# Substitutions in a minibinder against a transglutaminase-like protein

The target is a transglutaminase-like domain-containing protein from Enterobacterales, and the sequence used may be a single domain of it. Its site combines helical surfaces with neighbouring loops.

Target sequence: MEREIKTIIHAFRNALVMASDTHSHACFFMPRWHQELNGFPSGSCDLASNFLARYLTEHGYPAWIIRFSCSHEINKYIKTHVVVKYDDYYIDLTRNQFADYNNRVLIEDKYGSIATLLRDVKKDEFLTFKEEDFCIDNATDSGDQLYCYVKQLADGLVKK

Starting minibinder, 88 residues: MTEEELKAYIGIGEGVAKKLNLNEEQKKLLFDYMDKEFKIDFAQIFGFLESGQYPKEFVINGLLKTIKELIRTFKNVLKQDEERKKSQ

Predicted complex (target, then binder):
């Protein structure tokens, strides 16, 4: 994976951390912040993955998301999760929300732990596996304001 | 890594080691973890501080939140290391 893409991914993870800070007046009136970002990385996989996929795509790196579920037999810590797909790579900014996982930024190829897990998930007809275009809105609220705020932080971090 | 970035890296690691009262083996494990799995991009953070685009307190609070995350996840690394040694 190219250094420029890695720089963008790390900047966006830093931006999510900064945006999750309770001192941000810009986020205080945003329902999406209270729903999905306030406790980052916990409960944030859907927001973080969709927002990153959009950010990468805006930089010319077409990305999408993978939404999936696990049985306890397949993985005892992960019940439902969302990760980013770009080319042959899998990207997870919220891996360390789960017990026994410590990665702050996880980027793996098709031979890594995410791809291996997803092959097991695909074999079980009762589990969810969906490749989806990114969507920054959720079922009840727009993500536009929060995305623009996180993007502004990430743009500043990339520029230095 | 610039000299200033290296100083920050070492200072944070030494501060965490002191806070957690780590022995020398555990301190080595901490720096290995910081190098391999918990990378902080200090160039981005220092550039953001120097830009003046946001109040310095806001950027510093973001770094402090990142250090709290480092402490939390490294406690898990220590637990996993202790469990591995018990199985030997």
């Amino acid at each position: 994976m190219e250094r420029e893409i890695k720089t963008i991914i790390h900047a966006f993870r830093n931006a999510l951390v900064m945006a999750s800070d309770t001192h941000s007046h810009a986020c205080f009136f945003m329902p999406r912040w209270h729903q999905e970002l306030n406790g980052f990385p916990s409960g944030s996989c859907d927001l973080a993955s969709n927002f990153l996929a959009r950010y990468l795509t805006e930089h010319g790196y077409p990305a999408w998301i993978i939404r999936f579920s696990c049985s306890h037999e397949i993985n005892k810590y992960i019940k439902t999760h969302v990760v980013v797909k770009y080319d042959d790579y899998y990207i997870d900014l919220t891996r360390n929300q789960f017990a026994d996982y410590n990665n702050r930024v996880l980027i793996e190829d098709k031979y890594g732990s995410i791809a291996t897990l997803l092959r097991d998930v695909k074999k079980d007809e009762f589990l969810t596996f969906k490749e989806e275009d990114f969507c920054i809105d959720n079922a009840t609220d727009s993500g536009d304001q929060l995305y623009c705020y996180v993007k502004q932080l990430a743009d500043g971090l990339v520029k230095k | 890594m610039t000299e200033e970035e290296l100083k920050a890296y070492i200072g944070i690691g030494e501060g965490v080691a002191k806070k957690l009262n780590l022995n020398e083996e555990q301190k080595k494990l901490l720096f290995d973890y910081m190098d391999k799995e918990f990378k902080i991009d200090f160039a981005q953070i220092f550039g953001f501080l120097e830009s003046g685009q946001y109040p310095k307190e806001f950027v510093i609070n973001g770094l402090l939140k990142t250090i709290k995350e480092l402490i939390r996840t490294f406690k898990n690394v220590l637990k996993q290391d202790e469990e591995r040694k018990k199985s030997q």

All structures and outcomes here come from comparing computed models, not from measurement. Each round makes one substitution in the current lead, the best design so far.

## 1. Q53T

Is Q53T expected to keep, gain or lose binding?

Result: It is predicted to keep it. Gln53, in a binder loop, only grazes target Gly156, and threonine makes no lasting contact, so little seems to be at stake. The starting design remains the current lead.

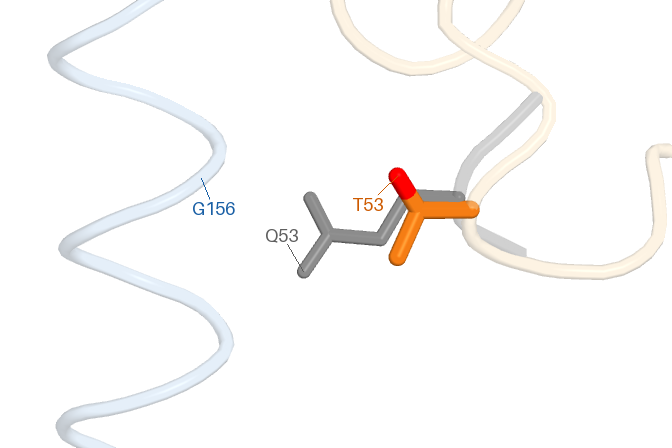
Q53T beside target Gly156, with the old side chain gray, the new one orange and the target's residues blue. Throughout, dashed lines are the polar contacts of just the one model drawn; the text goes by what most predictions agree on, which may be fewer bonds.

## 2. R72A

True or false: R72A would cost the binder some predicted binding.

Result: True, and it is set aside. Arg72, on binder helix 3, hydrogen-bonds to the backbone of target Asn96, which alanine's methyl group cannot do. Binder Glu69 also loses its salt bridge to target Arg104, and binder Asn76 its hydrogen bond to target Asn102.

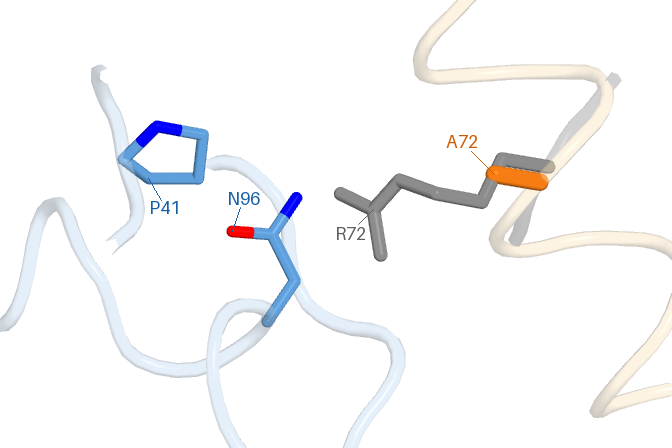
R72A with target Pro41 and Asn96.

## 3. S51D

Can S51D be made without an expected loss of binding?

Result: Yes, predicted binding improves, and this variant becomes the current lead. Neither serine nor aspartate at this helix 2 position steadily touches the target, and binder Glu69 loses its salt bridge to target Arg104. The contacts leave the gain unexplained.

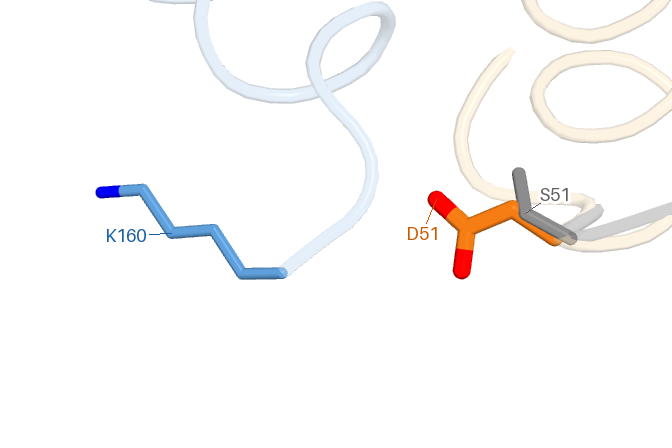
S51D with target Lys160.

## 4. Y54F

What is the verdict on Y54F: tighter, looser or the same?

Result: Much looser, by prediction, so the binder keeps Tyr54. This loop tyrosine rests against target Leu153. Phenylalanine retains that contact and adds target Gln152, while binder Glu69 regains its bridge to target Arg104. The missing hydroxyl apparently matters, though these contacts do not show why.

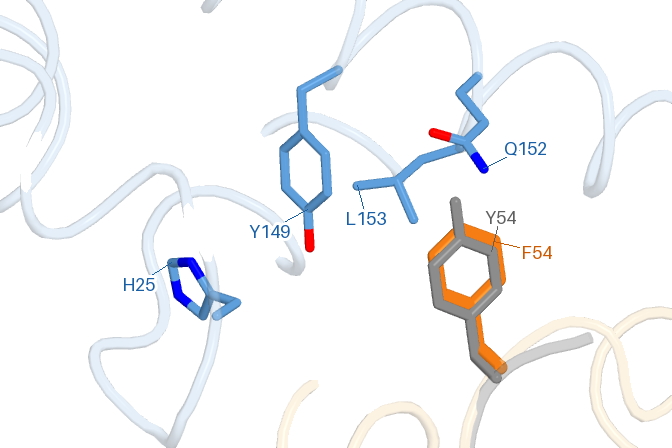
Y54F with target His25, Tyr149, Gln152 and Leu153.

## 5. N76E

Relative to the current lead, would N76E be expected to raise or lower binding?

Result: Predicted binding falls sharply, and Asn76 stays. On binder helix 3, the asparagine lightly brushes target Asp100, Tyr101 and Asn102. The glutamate variant cannot be placed reliably on the target, so repulsion from Asp100 is only a possible explanation.

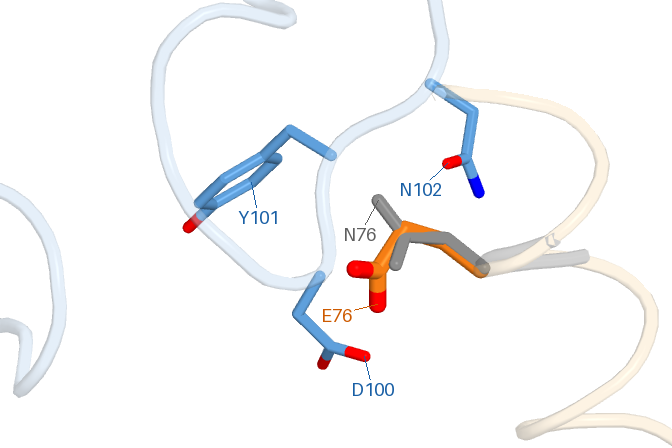
N76E laid onto the earlier design's pose, with target Asp100, Tyr101 and Asn102.

## 6. F58L

Should we expect F58L to keep, gain or lose binding?

Result: A gain is predicted, and the substitution is carried forward. Phe58, on binder helix 3, lies against target Met18 and Leu153, whereas leucine retains only Met18. A smaller hydrophobic side chain may fit more comfortably, although the contacts alone do not explain the gain.

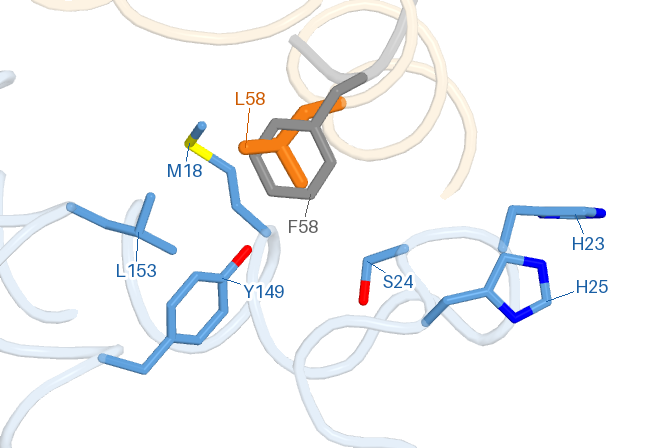
F58L with target Met18, His23, Tyr149 and Leu153.

## 7. R72E

True or false: R72E would weaken predicted binding.

Result: True, so the binder keeps Arg72. Glutamate cannot donate arginine's hydrogen bond to the backbone of target Asn96 and finds no steady partner. Binder Gln80 trades its bonds with target Asp100 for one with the backbone of target Ala99. Together with R72A, this suggests that a long hydrogen-bond donor suits the position.

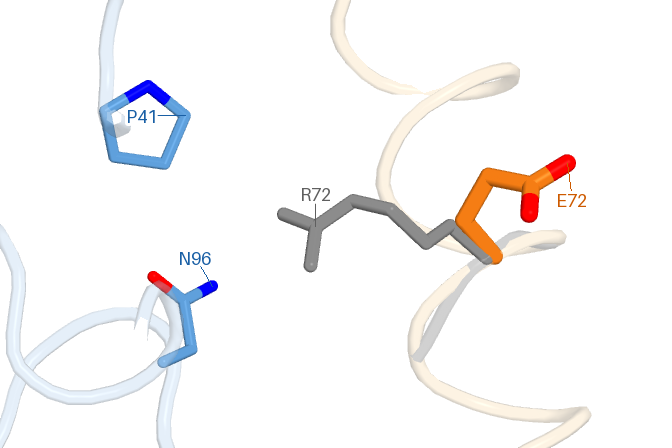
R72E with target Pro41 and Asn96.

## 8. G47E

Can G47E be introduced without sacrificing predicted binding?

Result: No, it drops steeply, and the current lead stands. Gly47, on binder helix 2, scarcely reaches target Lys160. Glutamate leans against that lysine without forming a salt bridge, and binder Gln80 loses a hydrogen bond to target Asp100. These changes do not readily account for so large a loss.

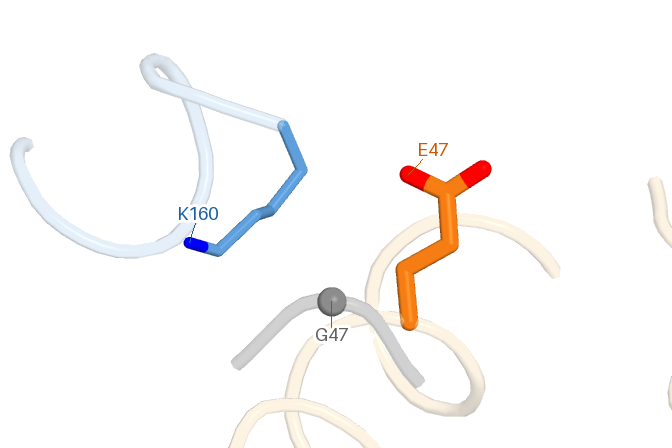
G47E with target Lys160.

## 9. T73L

Does T73L give tighter, looser or unchanged binding in the model?

Result: Tighter, as modelled, and it joins the current lead. Thr73, on binder helix 3, touches target Asn96, while leucine spans both Asn96 and Asn102, plausibly filling the space better. On binder helix 2, Glu37 gains contact with target Asn103 and Ile40 with target His10, while backbone hydrogen bonding around target Arg104 rearranges.

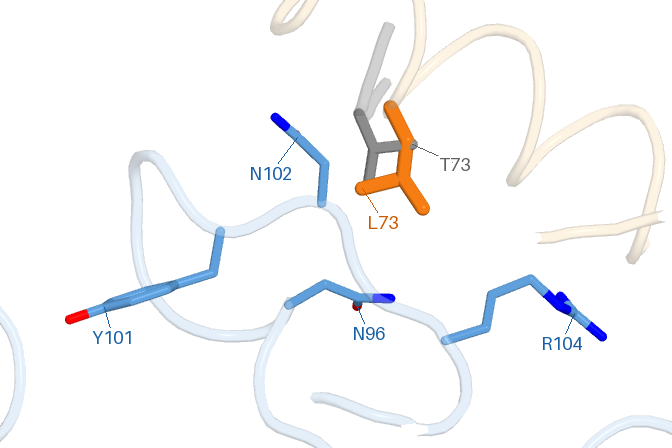
T73L with target Asn96, Tyr101, Asn102 and Arg104.

## 10. E69W

Compared with the current lead, should E69W raise or lower binding?

Result: It is predicted to lower it greatly and is discarded. Glu69, on binder helix 3, forms salt bridges with target Arg13 and Arg104 and hydrogen-bonds to target Asn96. Tryptophan exchanges all this for contact with target Pro41, and binder Arg72 and Leu73 also let go of Asn96. A bulky, neutral ring seems ill suited to this positively charged patch.

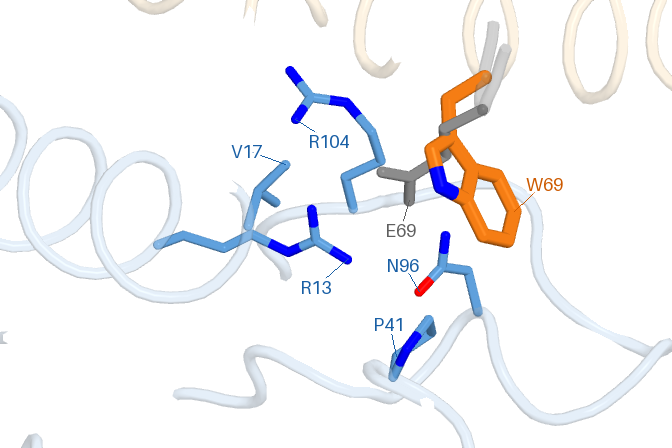
E69W with target Arg13, Pro41, Asn96 and Arg104.

## 11. G47N

Is the G47N variant likely to keep, gain or lose binding?

Result: It is expected to keep it, and the current lead retains Gly47. Where glycine only skims target Lys160, asparagine settles against it and hydrogen-bonds to the backbone of target Lys159, without evident benefit. Since a side chain fits here, glutamate's earlier penalty may reflect its charge or length.

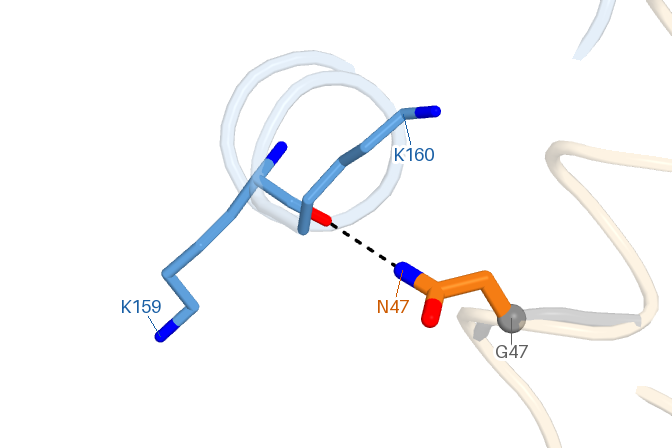
G47N with target Lys159 and Lys160.

## 12. L73F

True or false: L73F would forfeit some binding.

Result: False; predicted binding holds, and the binder keeps Leu73. Phenylalanine gives up leucine's contact with target Asn96 but stays against target Asn102, bonding to it through its own backbone. Binder Tyr33 loses Asn102, while binder Glu57 and Asn61 reach target His23 and Asp21. The gains and losses may cancel.

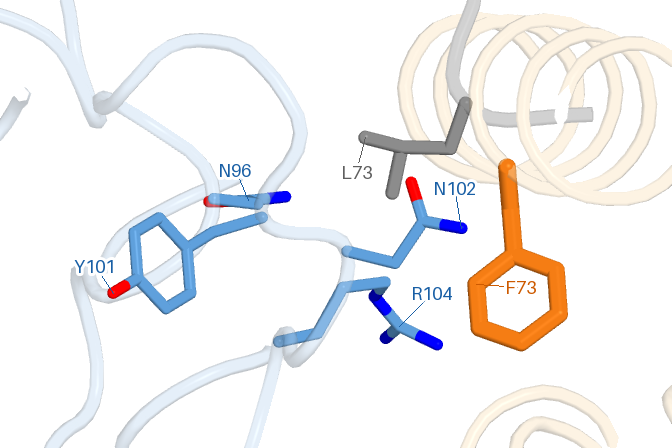
L73F with target Asn96, Tyr101, Asn102 and Arg104.

## 13. L58I

Can L58I be used without an expected cost in binding?

Result: Yes, predicted binding holds steady, and the current lead is unchanged. By now binder Leu58 only brushes target Met18, Tyr149 and Leu153, and isoleucine sits just as lightly by target Ser24, His25 and Tyr149. Binder Tyr54 loses its hydrogen bond to the backbone of target Gln152, so that bond alone may not explain the value of its hydroxyl.

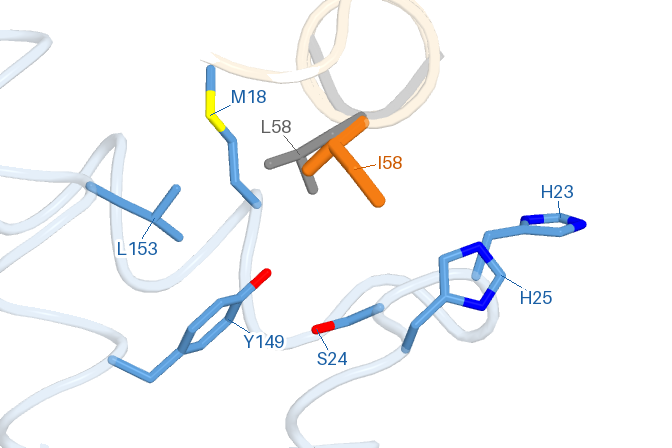
L58I with target Met18, Ser24, His25, Tyr149 and Leu153.

## 14. K65V

What is the call on K65V: tighter, looser or the same?

Result: Far looser in the prediction, so Lys65 stays. From binder helix 3, lysine lies against target Val17 and hydrogen-bonds to the side chain and backbone of target Ser20. Valine keeps only Val17, and the binder adopts a different pose. Lysine's reach and polar tip probably help position the helix.

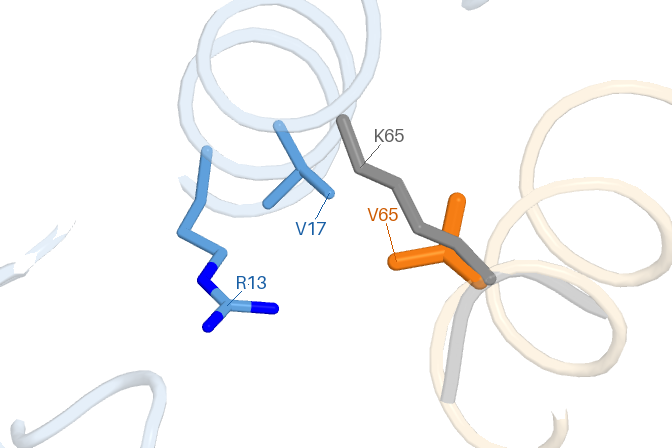
K65V with the old binder laid onto the new pose, beside target Arg13 and Val17.

## 15. D41Y

Against the current lead, is D41Y expected to raise or lower binding?

Result: Computed binding falls a long way, and the substitution is dropped. Asp41, on binder helix 2, hydrogen-bonds to target His10 and Asn14 and forms a salt bridge with target Arg104. Tyrosine keeps those hydrogen bonds and spreads onto target Arg13 and Val105 but loses the bridge. Extra packing apparently cannot replace the charge pairing.

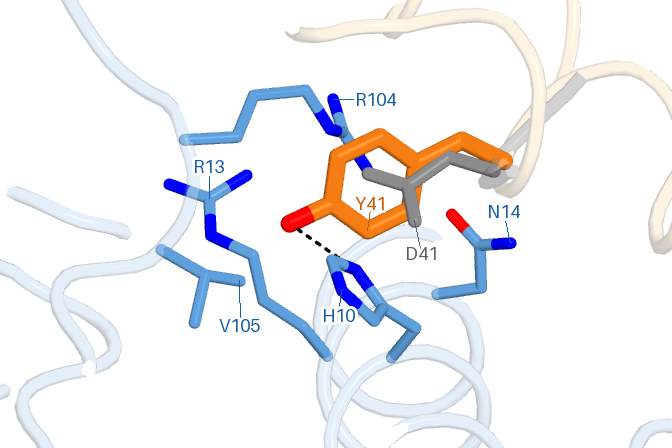
D41Y with target His10, Arg13, Asn14, Arg104 and Val105.

## What this target wants from a binder

The best design combines S51D, F58L and T73L. It has a confidently modelled interface and is predicted to bind far better than the start.

Final sequence: MTEEELKAYIGIGEGVAKKLNLNEEQKKLLFDYMDKEFKIDFAQIFGFLEDGQYPKELVINGLLKTIKELIRLFKNVLKQDEERKKSQ

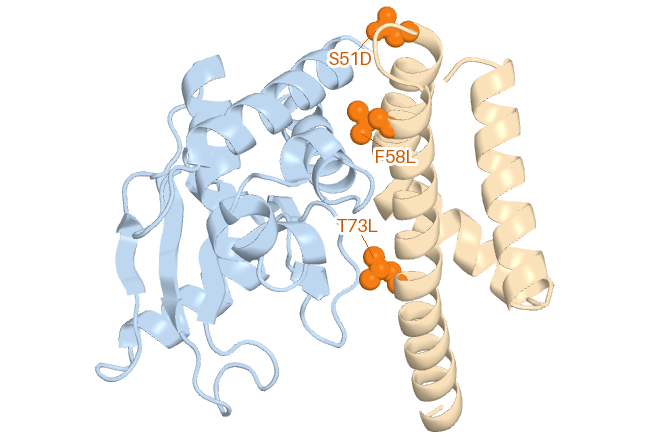
The final complex, with the target pale blue, the binder pale orange and side chains that differ from the start as orange spheres.

The predictions favor acidic binder residues at 41 and 69, both paired with target Arg104 and the latter also with target Arg13. They favor long hydrogen-bond donors at binder 65 and 72, reaching target Ser20 and Asn96. Binder Gln44 and Phe48 also contact the target's helices, but neither is tested.

For packing, the models prefer tyrosine at binder 54, leucine or isoleucine at 58, and leucine or phenylalanine at 73. Aspartate at 51 helps for unclear reasons, while threonine at 53 and asparagine at 47 are tolerated.

The predictions argue against glutamate at binder 47, 72 or 76, short nonpolar replacements at 65 or 72, removing the hydroxyl at 54, and trading the acids at 41 or 69 for aromatic bulk.